The target was the nitrogenase-stabilizing/protective protein NifW from a Verrucomicrobiota bacterium.

Target sequence, possibly one domain of the protein: MISDDQIARLVELYSEFHHALDPFAPRVLEAERQFFELLRTLHVTHAPDVPYDEFRRYAVRKCKLYLSKNP

Starting nanobody (VHH), numbered sequentially along the chain: QVQLVETGGGLVQAGGSLRLSCAASGSVSSLKIAGWFRQAPGKEREFVATIVWRTDATYYADSVKGRFTISRDNGKNMVYLQMHSLKPEDTAIYYCAADLFISGKNPGLYDYWGQGTQVTVSS

All structures and binding effects described here came from computational predictions of the complex, not from measurement.

The first candidate carried Val28Thr, in CDR1 of the nanobody, and its predicted affinity was essentially unchanged. Neither valine nor threonine made steady contact with the target, so exchanging a methyl group for a hydroxyl had little to act on. The starting design remained the template, the best sequence so far and the basis for further mutations.

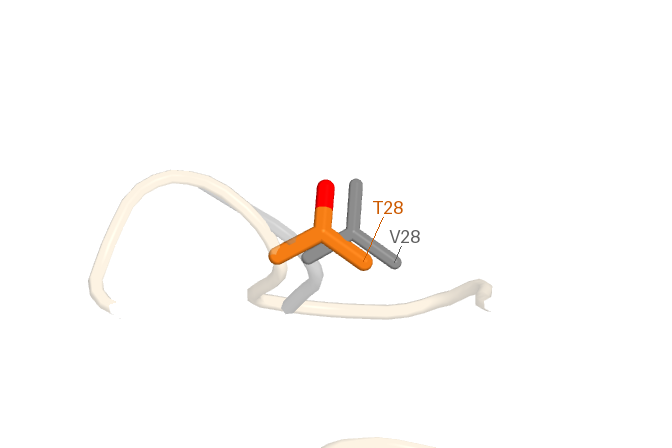
Val28Thr, with the old side chain in gray and the new one in orange; target residues, blue in these close-ups, are too distant to be drawn here. Only one of the repeated predictions is pictured each time, with dashes for its possible hydrogen bonds; the description keeps to bonds found in a majority of the models.

Ser103Arg, in CDR3, was predicted to strengthen binding. The serine had only grazed the target's Pro23, whereas the arginine hydrogen-bonded to Tyr14 and His18 of the target. A long side chain ending in several hydrogen-bond donors can reach polar groups that are beyond a serine, which probably explains the gain. The arginine also brought its positive charge close to the target's Lys64, and that lysine lost its salt bridge with the nanobody's Asp99, its packing with Phe101 and its hydrogen bond to the Leu109 backbone. The new bonds apparently outweighed these losses, and this candidate became the template.

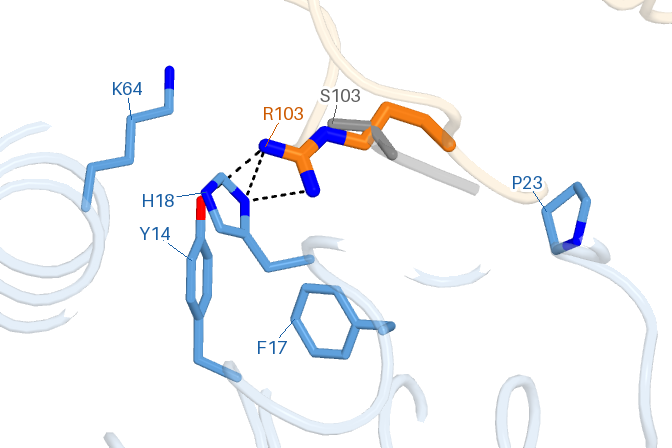
Ser103Arg, shown with target residues Tyr14, Phe17, His18, Pro23 and Lys64.

With Tyr59Arg/Phe101Leu, predicted affinity decreased sharply. In the template, Tyr59 of CDR2 hydrogen-bonded to the target's Asp22 and lay against Pro23 and Phe24, while Phe101 of CDR3 rested on the target's His18. The mutant could not be placed reliably on the target, so its contacts were unknown. Arginine might in principle pair with an aspartate, but it would be a poor substitute for a ring lying against proline and phenylalanine. Since both positions lost an aromatic side chain, the decrease could not be assigned to either.

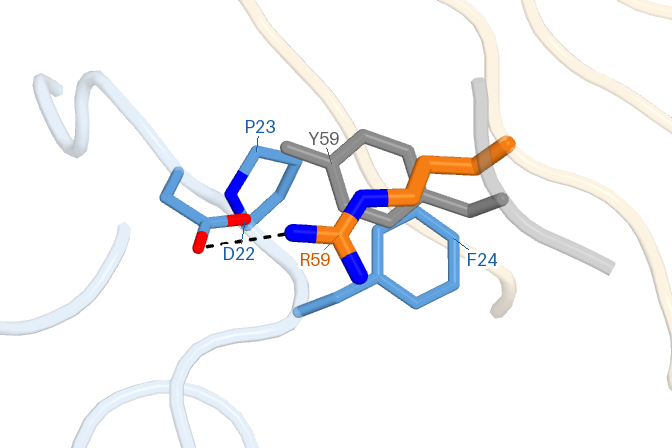
Tyr59Arg, shown with target residues Asp22, Pro23 and Phe24.

The CDR3 mutation Lys105Arg left predicted binding about where it was. Both side chains packed against Phe24 and Leu29 of the target. These partners are nonpolar, which suggests that the position contributed through the hydrocarbon stretch that lysine and arginine share, with the form of the charged tip mattering little. The template kept its lysine.

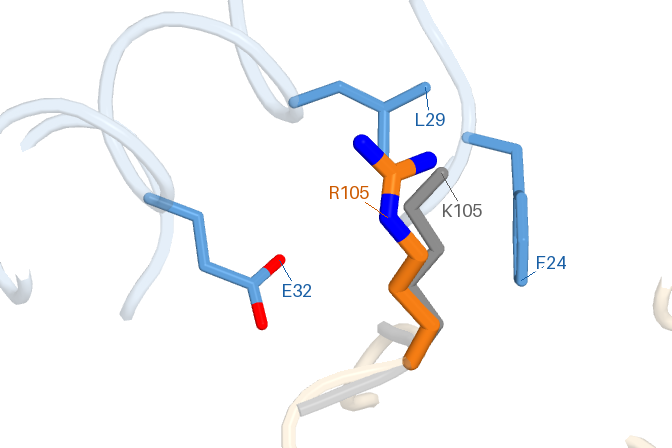
Lys105Arg beside Phe24, Leu29 and Glu32 of the target.

Ile102Gln/Asp111Glu, both in CDR3, was expected to bind about as well as the template. Glutamine packed on the target's Pro23 as isoleucine had. The longer glutamate gave up the salt bridge that Asp111 had made with the target's Lys64 and scarcely reached that residue, while the backbone of the nanobody's Lys105 gained a hydrogen bond to the target's Glu32. Either the salt bridge was worth little or the other changes made up for it. Neither mutation was kept.

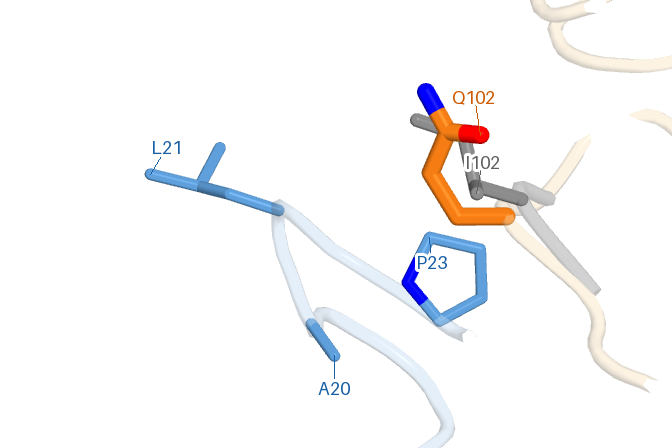
Ile102Gln, shown with target residues Ala20, Leu21 and Pro23.

The candidate bearing Leu109Phe was expected to be a much weaker binder. Leu109, in CDR3, had packed against Phe17, Glu32 and Phe36, all on helices of the target. With phenylalanine in its place, the prediction settled on no dependable binding arrangement. An aromatic ring might seem a natural partner for the target's phenylalanines, but it is larger and less adaptable in shape than leucine, and the site probably could not accommodate it.

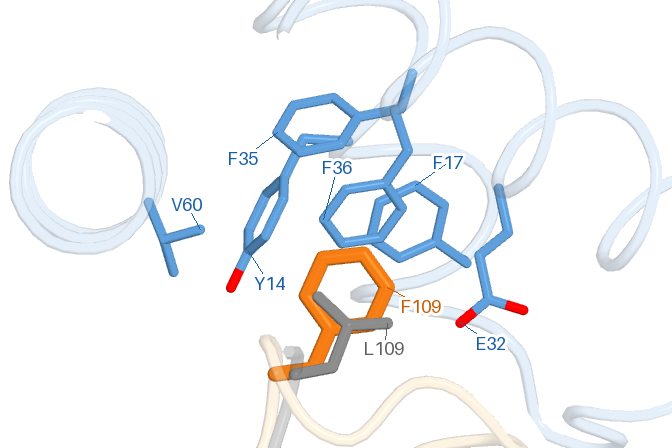
Leu109Phe among target residues Tyr14, Phe17, Glu32, Phe35, Phe36 and Val60.

Leu100Lys/Arg103Ser was predicted to weaken binding. Position 100 of CDR3 had no lasting contact with the target as either leucine or lysine. The return to serine at 103 removed the hydrogen bonds to the target's Tyr14 and His18, leaving only a glancing touch on Pro23. The nanobody's Asp99 and Phe101 recovered their contacts with the target's Lys64, and Leu109 gained packing on the target's Tyr14, but this was not enough. The result agreed with the earlier comparison of serine and arginine alone, although an effect of Lys100 could not be excluded. The template was unchanged.

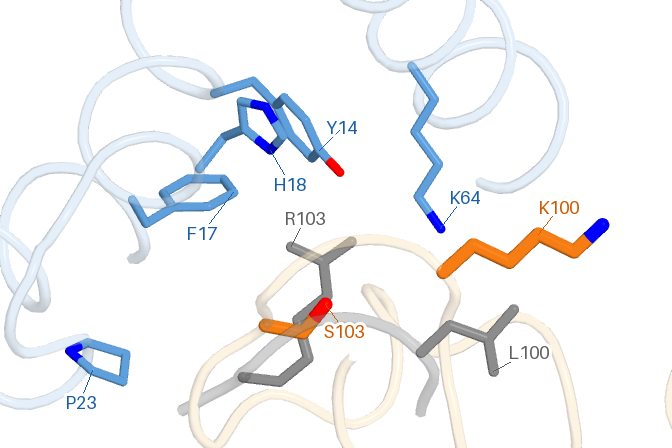
Leu100Lys/Arg103Ser, shown with target residues Tyr14, Phe17, His18, Pro23 and Lys64.

Predicted affinity decreased steeply for Tyr59Ser/Ile102Val, and the position of the nanobody on the target became uncertain. Both mutations shortened side chains that had faced the same target loop, Tyr59 at Asp22, Pro23 and Phe24, and Ile102 at Pro23. Serine retains a hydroxyl but has neither the reach nor the flat surface of tyrosine. Because position 102 had accepted glutamine and an earlier candidate lacking Tyr59 had also fared badly, the tyrosine was the likelier cause, though it was never mutated alone.

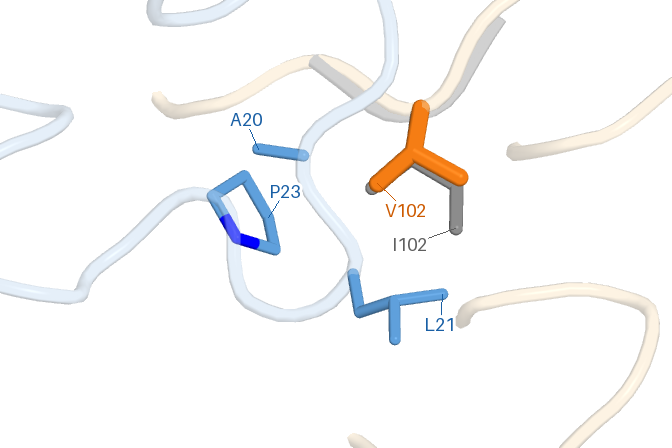
Ile102Val beside Ala20, Leu21 and Pro23 of the target.

Leu109Asn was predicted to weaken binding greatly. Asparagine, similar to leucine in size, still touched the target's Phe17 and Phe36 and added a hydrogen bond to Glu32. Elsewhere, the nanobody's Arg103 gained packing on the target's His18 and a hydrogen bond to its backbone, while the backbone of the nanobody's Asn106 lost its bond to Glu32. The contacts looked respectable, but an amide must shed bound water to sit against aromatic rings. The new hydrogen bonds probably could not repay that cost and the loss of leucine's hydrophobic surface.

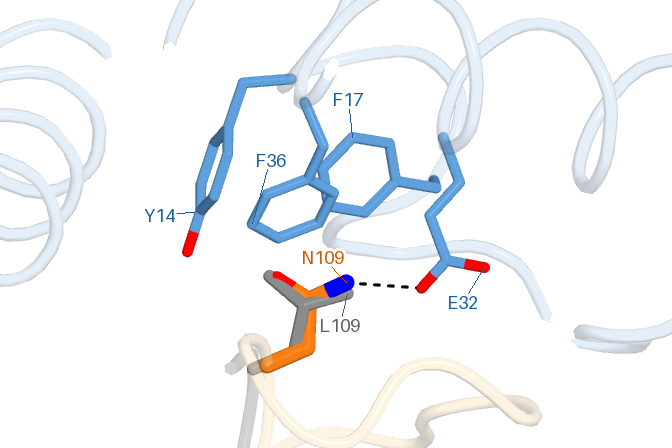
Leu109Asn, shown with target residues Tyr14, Phe17, Glu32 and Phe36.

Arg103Gln/Gly108Ser produced a large decrease in predicted affinity. Glutamine kept the hydrogen bond to the target's Tyr14 but not the one to His18. Serine at 108 preserved the glycine's backbone hydrogen bond to the target's Arg56 and also packed against that residue. The nanobody's Asp99 and Phe101 re-engaged the target's Lys64 and Tyr59 added packing on the target's Asp22, but Asn106 lost hold of the target's Glu32. Both the missing bond to His18 and the replacement of a flexible glycine in CDR3 could have contributed, and their effects were not separable.

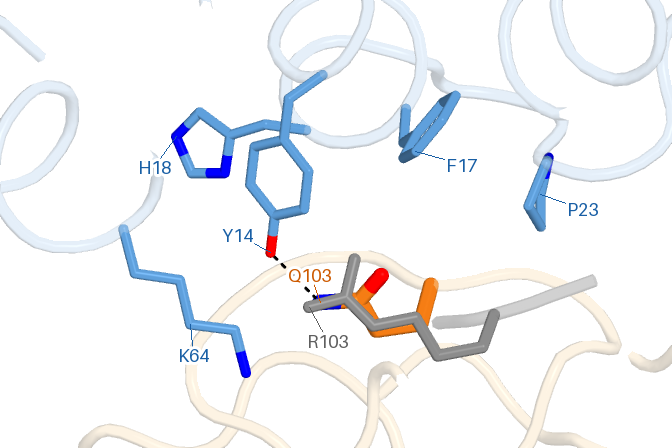
Arg103Gln, shown with target residues Tyr14, Phe17, His18, Pro23 and Lys64.

A far weaker binder was expected from Leu109Glu, for which no trustworthy complex was obtained. If it sat where the leucine had, the carboxylate would lie against the target's Phe17 and Phe36 and near the like charge of Glu32. Taken with the phenylalanine and asparagine results, this suggested that the site required both a nonpolar side chain and a size and shape close to those of leucine.

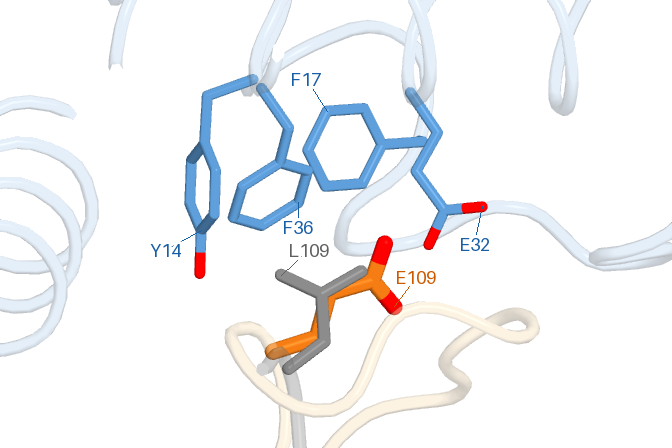
Leu109Glu among Tyr14, Phe17, Glu32 and Phe36 of the target.

The neighboring CDR3 mutations Arg103Phe/Gly104Arg were predicted to weaken binding severely. The model gave no clear placement for this nanobody. Phenylalanine cannot make the hydrogen bonds that Arg103 had made to the target's Tyr14 and His18. Gly104 had lightly brushed the target's Pro23, Phe24 and Glu32, so a long side chain there may have crowded the interface or altered the path of the loop. Either mutation could have been responsible.

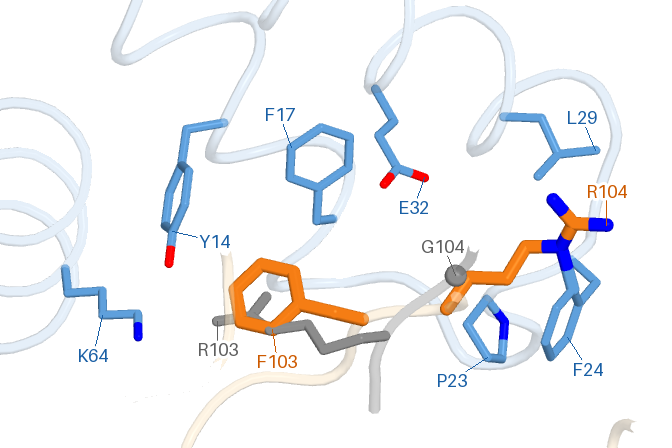
Arg103Phe/Gly104Arg, shown with target residues Tyr14, Phe17, Pro23, Phe24, Leu29, Glu32 and Lys64.

Predicted affinity decreased with Phe101Met. Methionine kept the packing on the target's His18 and also reached His19, so the loss was not evident from the contacts alone. A rigid aromatic ring may simply lie better against histidine than a flexible chain, which must give up more freedom of movement on binding. The template retained Phe101.

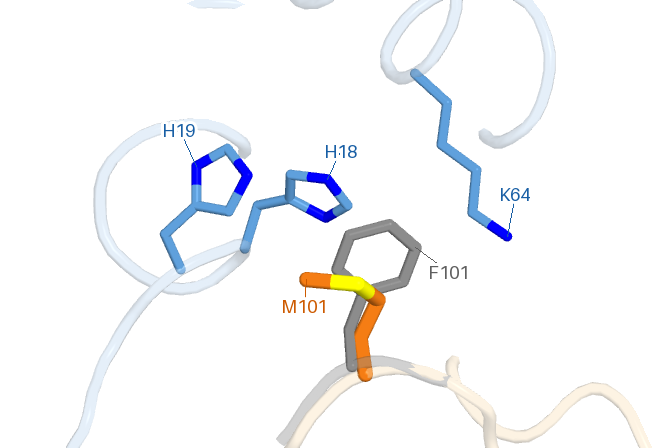
Phe101Met beside His18, His19 and Lys64 of the target.

The Ile102His/Arg103Leu candidate was expected to be a weaker binder. Histidine left the target's Pro23 and made only marginal contact with Tyr14 and His18, while leucine packed on the target's Leu21 and offered none of the arginine's hydrogen bonds. The nanobody's Phe101 gained packing on Tyr14 and a backbone hydrogen bond to His18, and the salt bridge between its Asp99 and the target's Lys64 returned. This rearrangement apparently did not replace what the original pair had supplied, and it was not carried forward.

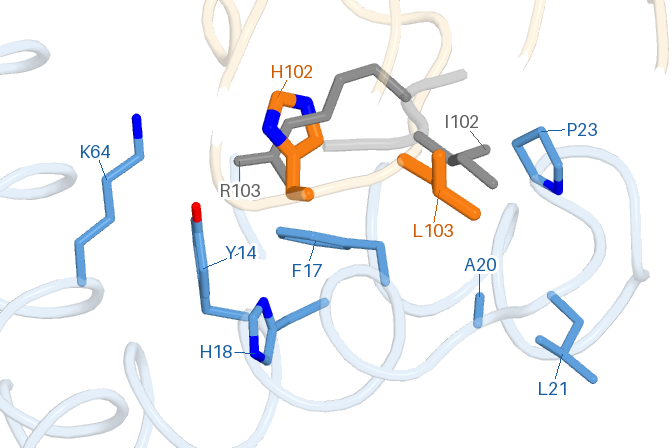
Ile102His/Arg103Leu, shown with target residues Tyr14, Phe17, His18, Ala20, Leu21, Pro23 and Lys64.

Ile33Thr/Trp53Met, in CDR1 and CDR2 respectively, was predicted to strengthen binding greatly. Neither position made steady contact with the target before or after mutation, so direct contacts did not explain the gain. Elsewhere, the nanobody's Thr50 picked up packing on the target's Phe24 and Ile102 on the target's Leu21, while Asn106 lost its packing and backbone hydrogen bond with the target's Glu32. The smaller side chains may have let the binding loops settle more closely on the target's Leu21 to Phe24 segment. Neither mutation was tried alone, and the pair was carried forward together as the new template.

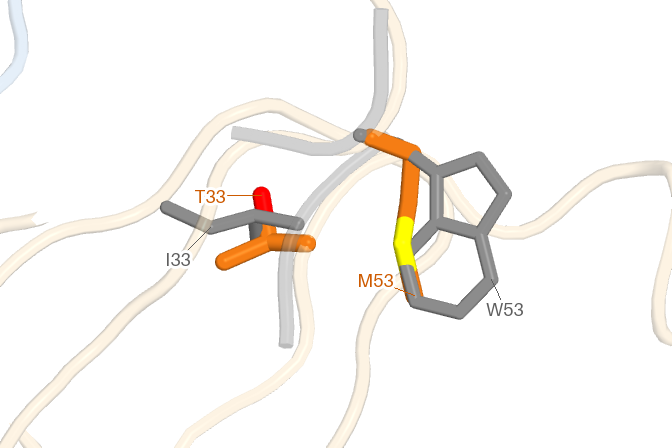
Ile33Thr/Trp53Met, with no target residue near enough to be drawn.

On this template, Leu100Phe/Arg103Ser decreased predicted affinity markedly. Phenylalanine at 100, like leucine, found no steady partner on the target. Serine again gave up the hydrogen bonds to the target's Tyr14 and His18 and only skimmed Pro23, and the nanobody's Ile102 lost its packing on the target's Leu21. Renewed contacts from Asp99 and Phe101 to the target's Lys64, and added packing of Tyr59 on the target's Asp22, did not compensate. Loss of the arginine was a likely contributor, though the bulkier residue at 100 may also have disturbed CDR3. Both mutations were discarded.

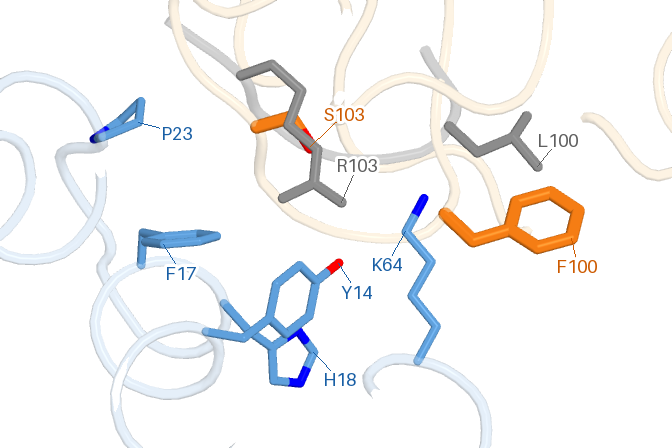
Leu100Phe/Arg103Ser, shown with target residues Tyr14, Phe17, His18, Pro23 and Lys64.

The best design overall carried Ile33Thr/Trp53Met/Ser103Arg. It had a confidently modelled interface and was expected to be a much stronger binder than the starting nanobody.

Final sequence: QVQLVETGGGLVQAGGSLRLSCAASGSVSSLKTAGWFRQAPGKEREFVATIVMRTDATYYADSVKGRFTISRDNGKNMVYLQMHSLKPEDTAIYYCAADLFIRGKNPGLYDYWGQGTQVTVSS

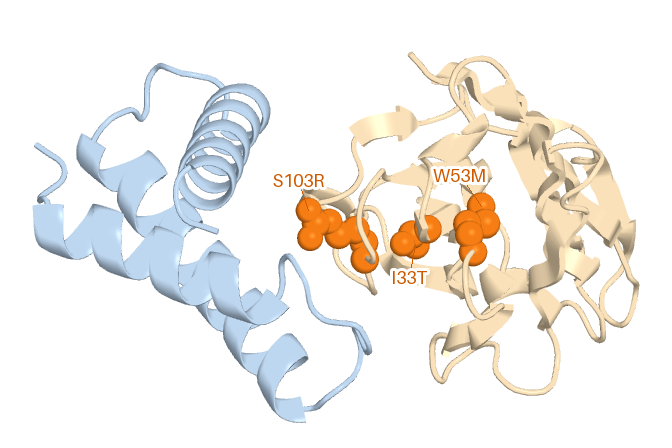
The whole final complex, with the target in pale blue, the nanobody in pale orange and the side chains that differ from the start as orange spheres.

Against this target, the predictions favored a nanobody that covered the loop from His18 to Phe24 and the neighboring helices, mainly with CDR3. They favored leucine at binder position 109, against the target's Phe17 and Phe36, where aromatic, polar and acidic replacements all fared very poorly. At 103 they favored arginine, which reached both Tyr14 and His18 of the target, even at the expense of contacts with Lys64. Phenylalanine was preferred to methionine at 101, against the target's histidines. Tyrosine at 59 appeared to suit the target's Asp22, Pro23 and Phe24, although that evidence came from paired mutations, and the binder's Phe47 and Thr50 completed the packing around Phe24.

Binder position 105 accepted either lysine or arginine against the target's Phe24 and Leu29, and the paired glutamine at 102 and glutamate at 111 made little net difference. Away from direct contact, the predictions favored the smaller Thr33 and Met53 as a pair. They argued against removing the aromatic rings at 59 and 101 and against trading the hydrophobic packing at 109 for a hydrogen bond, and, less certainly, against adding side chains at the glycines in positions 104 and 108.